The starting design is a helical minibinder of 69 residues, set against an amidohydrolase-related domain-containing protein from the Terrabacteria group. All structures and binding effects described here are computed, not measured.

Target sequence: MIFDIHSHIKRDYKNQEKLEEDLLADMKKNNISLRVVSTLEGKSIREQNDYISDFASRHPQELVGCAVINPKEFDSVEETKRALGLPGIRMLEFNSLEHGYYPDSCANINEILEIAEAKSVPVKVFVGLGARAIPQQWAAHTGKYPEIKFVFLHMGCFDYGYGCVDLALNNNNIYVETSNQYEVQILKKAFTKLDKGKIVFGSSYPERITKCSIDVFDMFHLDKDYLEGILSGSFESILAQKQ

Starting binder sequence: MTDKERREILVEYIQSFRRANPKLSLEYQKKKGKIGLSRSDYAEAFTVEELKQIAKDNGVFSSEFIDRI

The binder's first helix supplies much of the interface. Its Glu5 and Glu12 form salt bridges with target Lys29 and Arg208, respectively, while its Ile9 and Tyr13 rest against target Cys212 and its Ser16 against target Tyr182. In the following loop, Phe17 and Arg18 meet the target around Tyr182 and Phe158. Near the binder's C-terminus, Phe61 and Phe65 lie against target Met219.

The first mutant changes Tyr13 to Asp. After this change, the binder is predicted to hold the target far more loosely than the parent sequence, meaning the best design so far. Tyrosine lies against target Cys212 and hydrogen-bonds to its backbone, whereas the mutant cannot be placed reliably on the target. A short, charged side chain probably suits this partly nonpolar site poorly. Tyr13 stays.

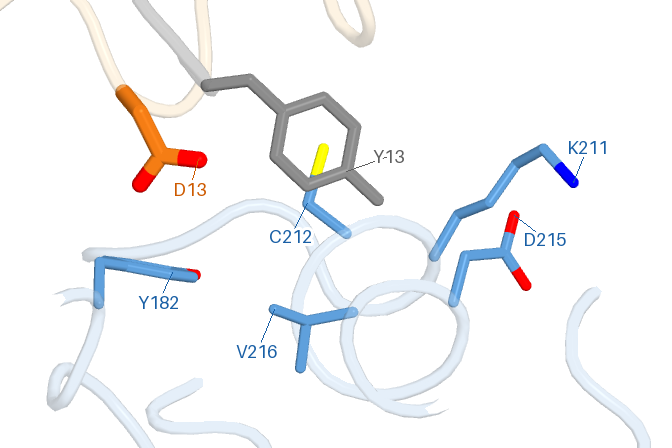
Tyr13 to Asp is laid onto the parent's pose near target Tyr182, Lys211, Cys212, Asp215 and Val216, with the old side chain gray, the new one orange and target residues blue. Only one of the repeated predictions is pictured each time, with dashes for its possible hydrogen bonds; the text counts only contacts that most of the models share.

Modelling suggests that changing Phe65 to Lys, in the fifth helix, hinders recognition of the target. Lysine forms salt bridges with target Asp215 and Asp218, but gives up the ring's contact with Met219 and approaches the target's positively charged Lys211. The new ion pairs apparently do not repay these costs, and Phe65 is retained.

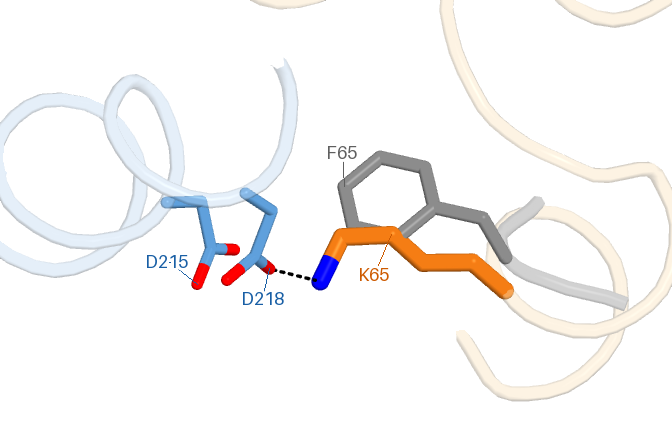
Phe65 to Lys is shown beside target Asp215 and Asp218, with the old binder laid onto the new pose.

When Arg18 to Lys is introduced into the parent sequence, predicted binding holds steady. Either side chain reaches from the loop to target Phe158, and lysine adds a salt bridge with target Asp159. Exchanging one long, positive side chain for another seems to matter little here, and the change is not kept.

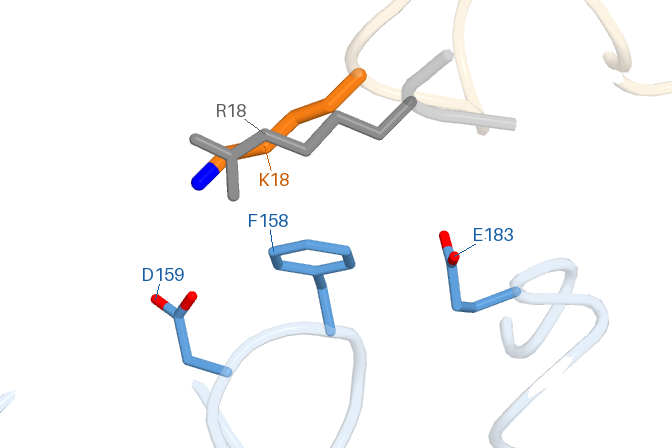
Arg18 to Lys is shown with target Phe158, Asp159 and Glu183.

Changing Val60 to Ala yields a binder expected to grip the target about as firmly as the parent sequence. This loop position only grazes target Val184 in either form, so trimming it presumably removes little of value. The parent sequence is unchanged.

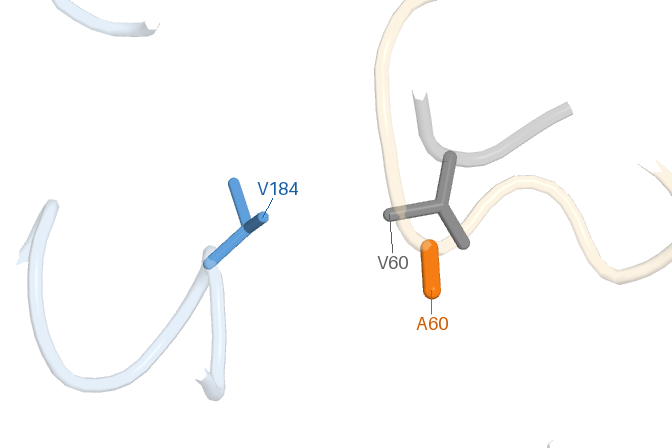
Val60 to Ala is shown beside target Val184.

After Tyr13 is changed to Phe, the binder is predicted to hold the target more tightly than the parent sequence does. Removing the hydroxyl sacrifices the hydrogen bond to the backbone of target Cys212, but the ring now nestles among target Tyr182, Cys212, Asp215 and Val216. Binder Arg18 also gains a salt bridge with target Glu183. The broader packing may outweigh the lost bond, and Phe13 is carried forward.

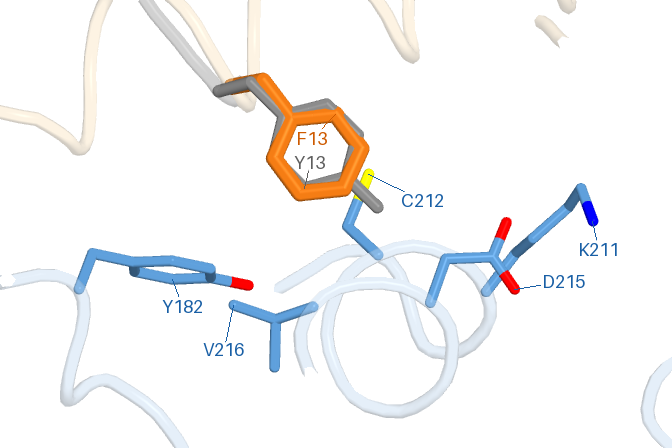
Tyr13 to Phe is shown among target Tyr182, Lys211, Cys212, Asp215 and Val216.

The next mutant combines Met1 to Gln, Arg18 to Asn and Phe65 to Arg, which the model suggests greatly hinders recognition. In the parent sequence, Met1 touches target Lys211, Arg18 pairs with target Asp159 and Glu183, and Phe65 covers target Asp218 and Met219. The mutant has no dependable bound arrangement. Losing nonpolar surface and ion pairs together could explain this, but no single change can be blamed, and all are dropped.

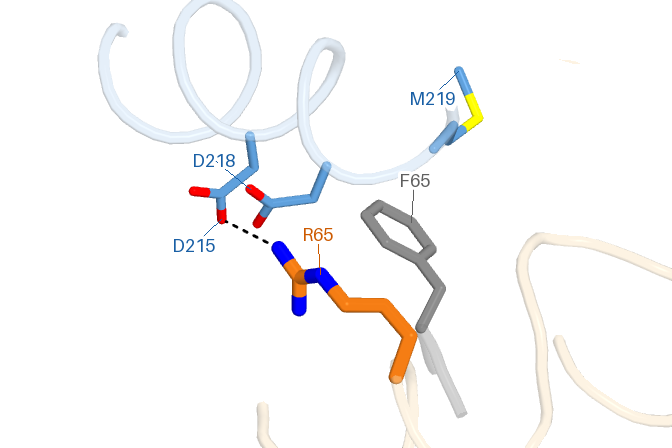
Phe65 to Arg is shown with target Asp215, Asp218 and Met219.

When Ser16 to Phe, Arg39 to Ile and Ala45 to Phe are introduced together, computed binding declines. Ser16 had touched target Tyr182 and hydrogen-bonded to Arg208; the larger ring instead meets target Cys157 and Phe158. In the third helix, position 39 loses its contact with target Ile209, while position 45 has no lasting contact in either form. The binder shifts, perhaps to accommodate Phe16, and its Glu5 parts from target Lys29. None of the changes is kept.

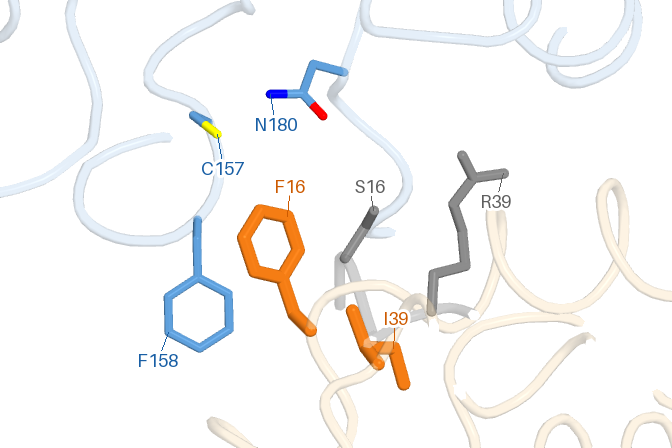
Ser16 to Phe and Arg39 to Ile are shown with target Cys157, Phe158 and Asn180, with the old binder laid onto the new pose.

Changing Phe13 to Tyr, Ser16 to Gly and Arg18 to Ser yields a binder predicted to grip more firmly than the parent sequence. Tyr13 recovers its hydrogen bond to the backbone of target Cys212, and Gly16 only skims the surface. Ser18 gives up arginine's salt bridges but stays against target Phe158 and bonds through its own backbone to target Glu183. Binder Glu12 gains packing and a hydrogen bond with target Tyr182. Smaller residues may let this region settle closer, although their separate effects are unknown. All three changes enter the parent sequence.

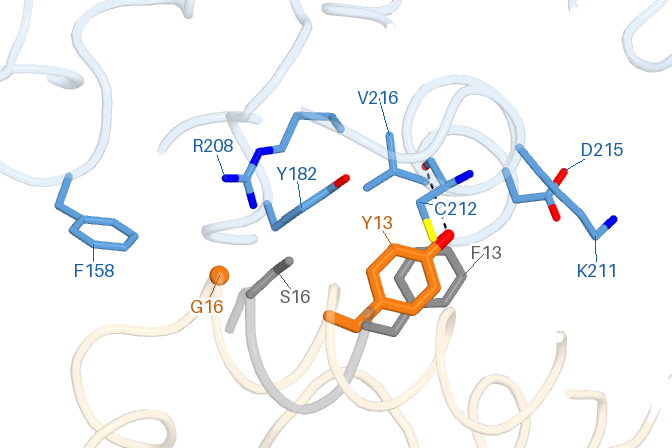
Phe13 to Tyr and Ser16 to Gly are shown with target Phe158, Tyr182, Arg208, Lys211, Cys212, Asp215 and Val216.

After the changes Ile9 to Pro, Phe61 to Ile and Phe65 to Leu, the modelled hold on the target is far looser. Pro9 still touches target Cys212, but proline lacks the amide hydrogen that a helix relies on and may distort the first helix. Ile61 keeps only target Met219 from the patch that the ring covered, while Leu65 preserves contact with target Asp215 and Met219. Both helix strain and lost packing are plausible causes, and the mutant is set aside.

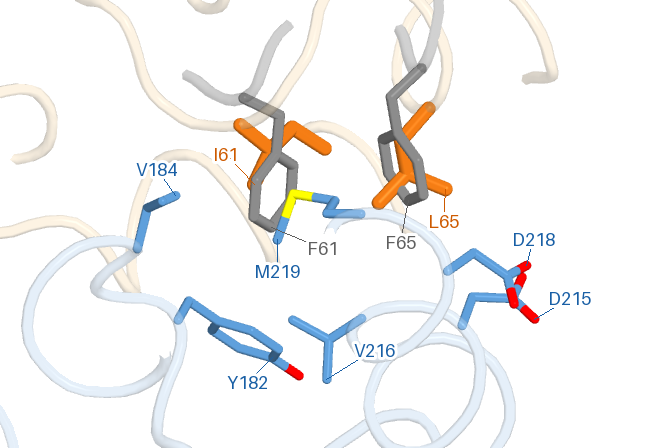
Phe61 to Ile and Phe65 to Leu are shown with target Tyr182, Val184, Asp215, Val216, Asp218 and Met219.

The model suggests that changing Met1 to Tyr severely hinders recognition. At the binder's N-terminus, methionine rests on target Lys211, and tyrosine keeps that contact while also reaching target Lys29. These contacts do not explain so large a decline. Met1 stays.

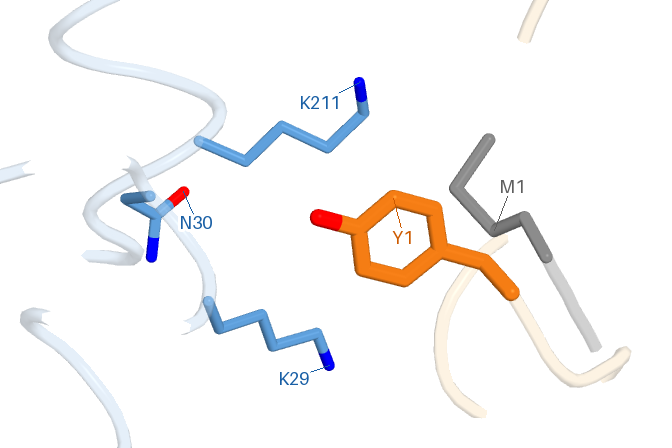
Met1 to Tyr is shown near target Lys29, Asn30 and Lys211.

When Phe61 to Val is introduced alone, predicted binding declines. From its loop, phenylalanine spans target Tyr182, Val184, Val216 and Met219, whereas valine reaches only Met219. Both side chains are hydrophobic, so the comparison suggests that this patch also calls for size and reach. Phe61 is retained.

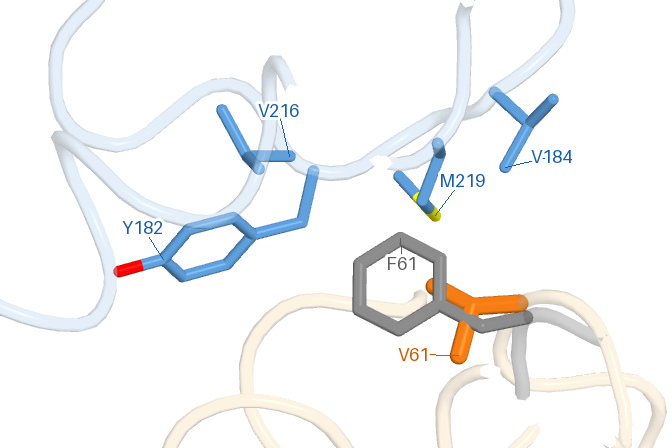
Phe61 to Val is shown with target Tyr182, Val184, Val216 and Met219.

Changing Phe17 to Asn yields a binder expected to grip the target more firmly than the parent sequence. The ring had lain across target Tyr182, Glu183 and Val184; asparagine instead hydrogen-bonds to the backbone of Tyr182. Binder Tyr13 and Phe65 now reach target Val216, though Phe61 loses it. A small polar group may suit the backbone of this target loop better than a bulky ring does. Asn17 joins the parent sequence.

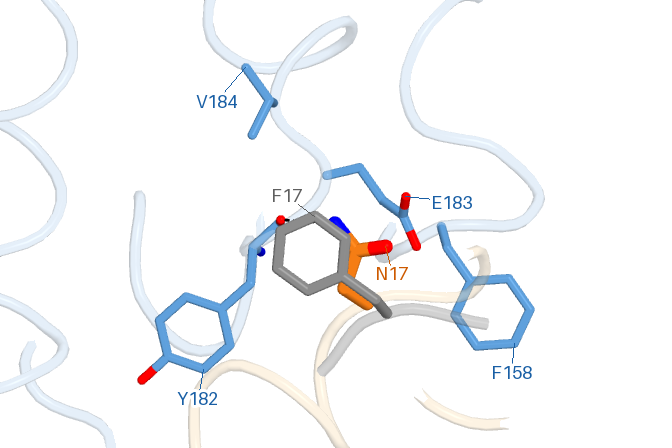
Phe17 to Asn is shown with target Phe158, Tyr182, Glu183 and Val184.

After Glu12 is changed to Ala, the binder is predicted to hold on more loosely. Glutamate ties the first helix to the target through a salt bridge with Arg208 and hydrogen bonds to Tyr182 and the backbone of Ile209. Alanine merely touches Ile209. The missing polar network is the likely cause, and Glu12 stays.

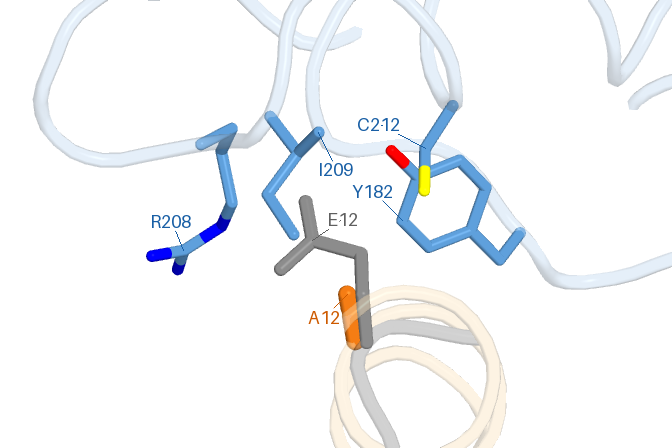
Glu12 to Ala is shown with target Tyr182, Arg208, Ile209 and Cys212.

Modelling indicates that changing Met1 to Trp sharply impairs recognition. Tryptophan still rests on target Lys211, but contacts elsewhere rearrange: binder Ile9 gains target Ile209, for example, while Asn17 loses its bond to target Tyr182. Taken with the tyrosine mutant, this suggests that large rings are poorly tolerated here, though the contacts give no clear reason. The change is dropped.

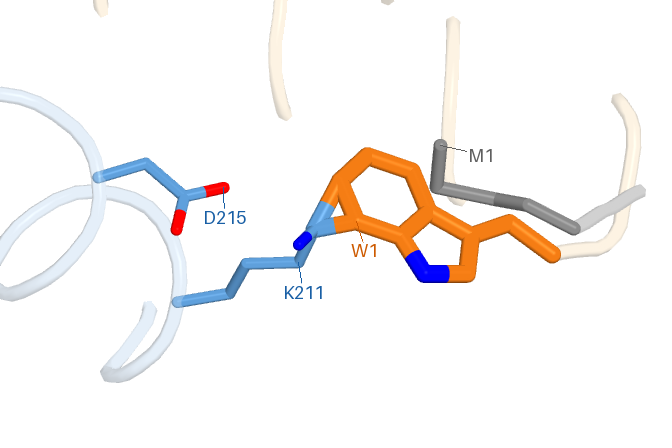
Met1 to Trp is shown beside target Lys211 and Asp215.

When Tyr13 to Ile is introduced into the parent sequence, computed binding falls steeply. Tyrosine sits among target Tyr182, Cys212 and Val216, and with isoleucine no trustworthy placement of the binder emerges. Since phenylalanine served well earlier and aspartate did not, the site appears to favor a flat aromatic ring, which a branched aliphatic group cannot imitate. Tyr13 remains.

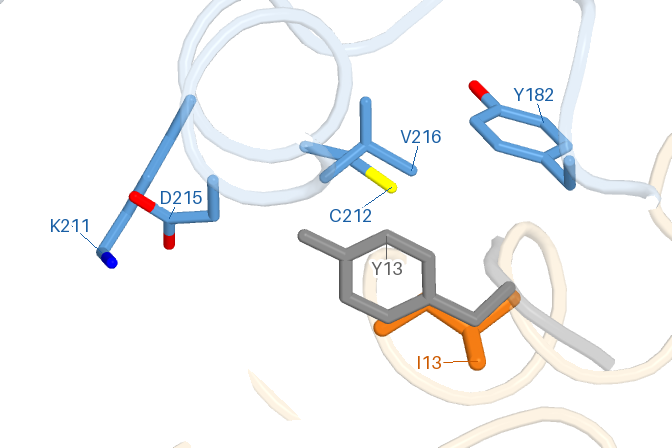
Tyr13 to Ile is shown among target Tyr182, Lys211, Cys212, Asp215 and Val216.

Changing Glu12 to Asp yields a binder predicted to grip less firmly. Aspartate keeps the salt bridge with target Arg208 and the hydrogen bonds to Tyr182 and Ile209. However, binder Asn17 and Ser18 lose their bonds to target Tyr182 and Glu183, even as binder Arg19 pairs with Glu183. The shorter side chain may reach its partners only by pulling the neighboring loop out of position, and Glu12 is kept.

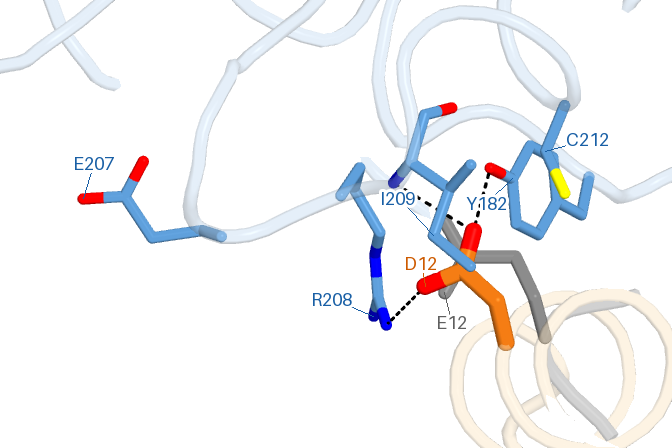
Glu12 to Asp is shown with target Tyr182, Glu207, Arg208, Ile209 and Cys212.

After the changes Ile9 to Lys, Glu12 to Gln and Tyr13 to Phe, the binder is expected to hold the target far more loosely. All three positions had touched target Cys212; now the binder shifts and none keeps a stable contact. Lysine may be repelled by target Lys211, and glutamine cannot form the salt bridge with target Arg208. Phe13 was favorable alone in an earlier parent, making it the least likely cause. The mutant is discarded.

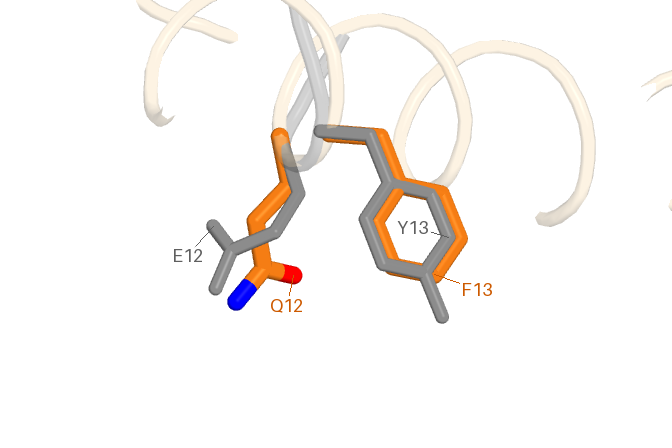
Glu12 to Gln and Tyr13 to Phe are shown with the old binder laid onto the new pose and no target residue close enough to draw.

The model suggests that changing Gly16 to Ile hinders recognition. Glycine hardly meets the target, whereas isoleucine presses on its Asn180, Tyr182 and Arg208, and binder Glu12 loses its hydrogen bond to Tyr182. The added bulk at the end of the first helix probably crowds that polar network. Gly16 stays.

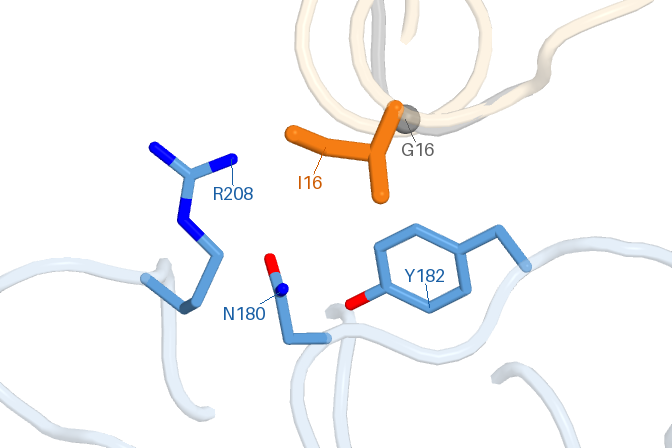
Gly16 to Ile is shown with target Asn180, Tyr182 and Arg208.

The best design overall differs from the start by Ser16 to Gly, Phe17 to Asn and Arg18 to Ser, and it is predicted to bind far better.

Final binder sequence: MTDKERREILVEYIQGNSRANPKLSLEYQKKKGKIGLSRSDYAEAFTVEELKQIAKDNGVFSSEFIDRI

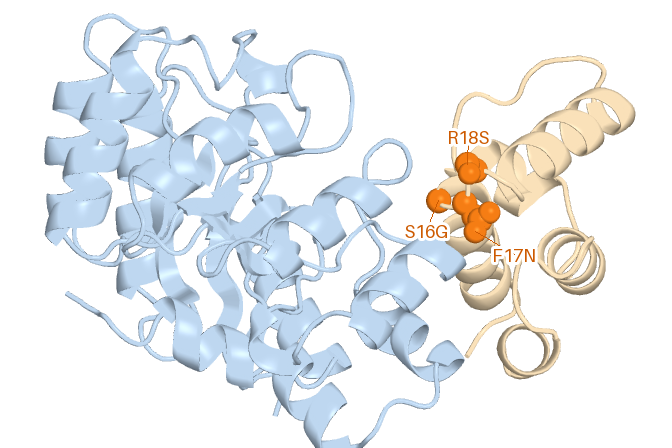
The final complex is shown with the target pale blue, the binder pale orange and the side chains that differ from the start as orange spheres.

For this target, the predictions favor a first helix anchored by binder positions 12 and 13. Position 12 does best with glutamate, which has the charge and length to engage target Arg208, Tyr182 and the backbone of Ile209. Position 13 calls for an aromatic ring, tyrosine or phenylalanine, against target Cys212. Beyond these anchors, small residues are favored: glycine at 16, followed by asparagine and serine to hydrogen-bond with target Tyr182 and Glu183, although Ser18 was introduced only alongside other changes.

The predictions also favor phenylalanine at binder positions 61 and 65, covering the nonpolar surface around target Met219, and methionine over large rings at position 1. They argue against a nonaromatic residue at 13, a shorter or uncharged one at 12, bulk at 16, a smaller side chain at 61 and positive charge at 65. Proline and lysine at position 9 are suspect as well, though each appears only in a combined mutant.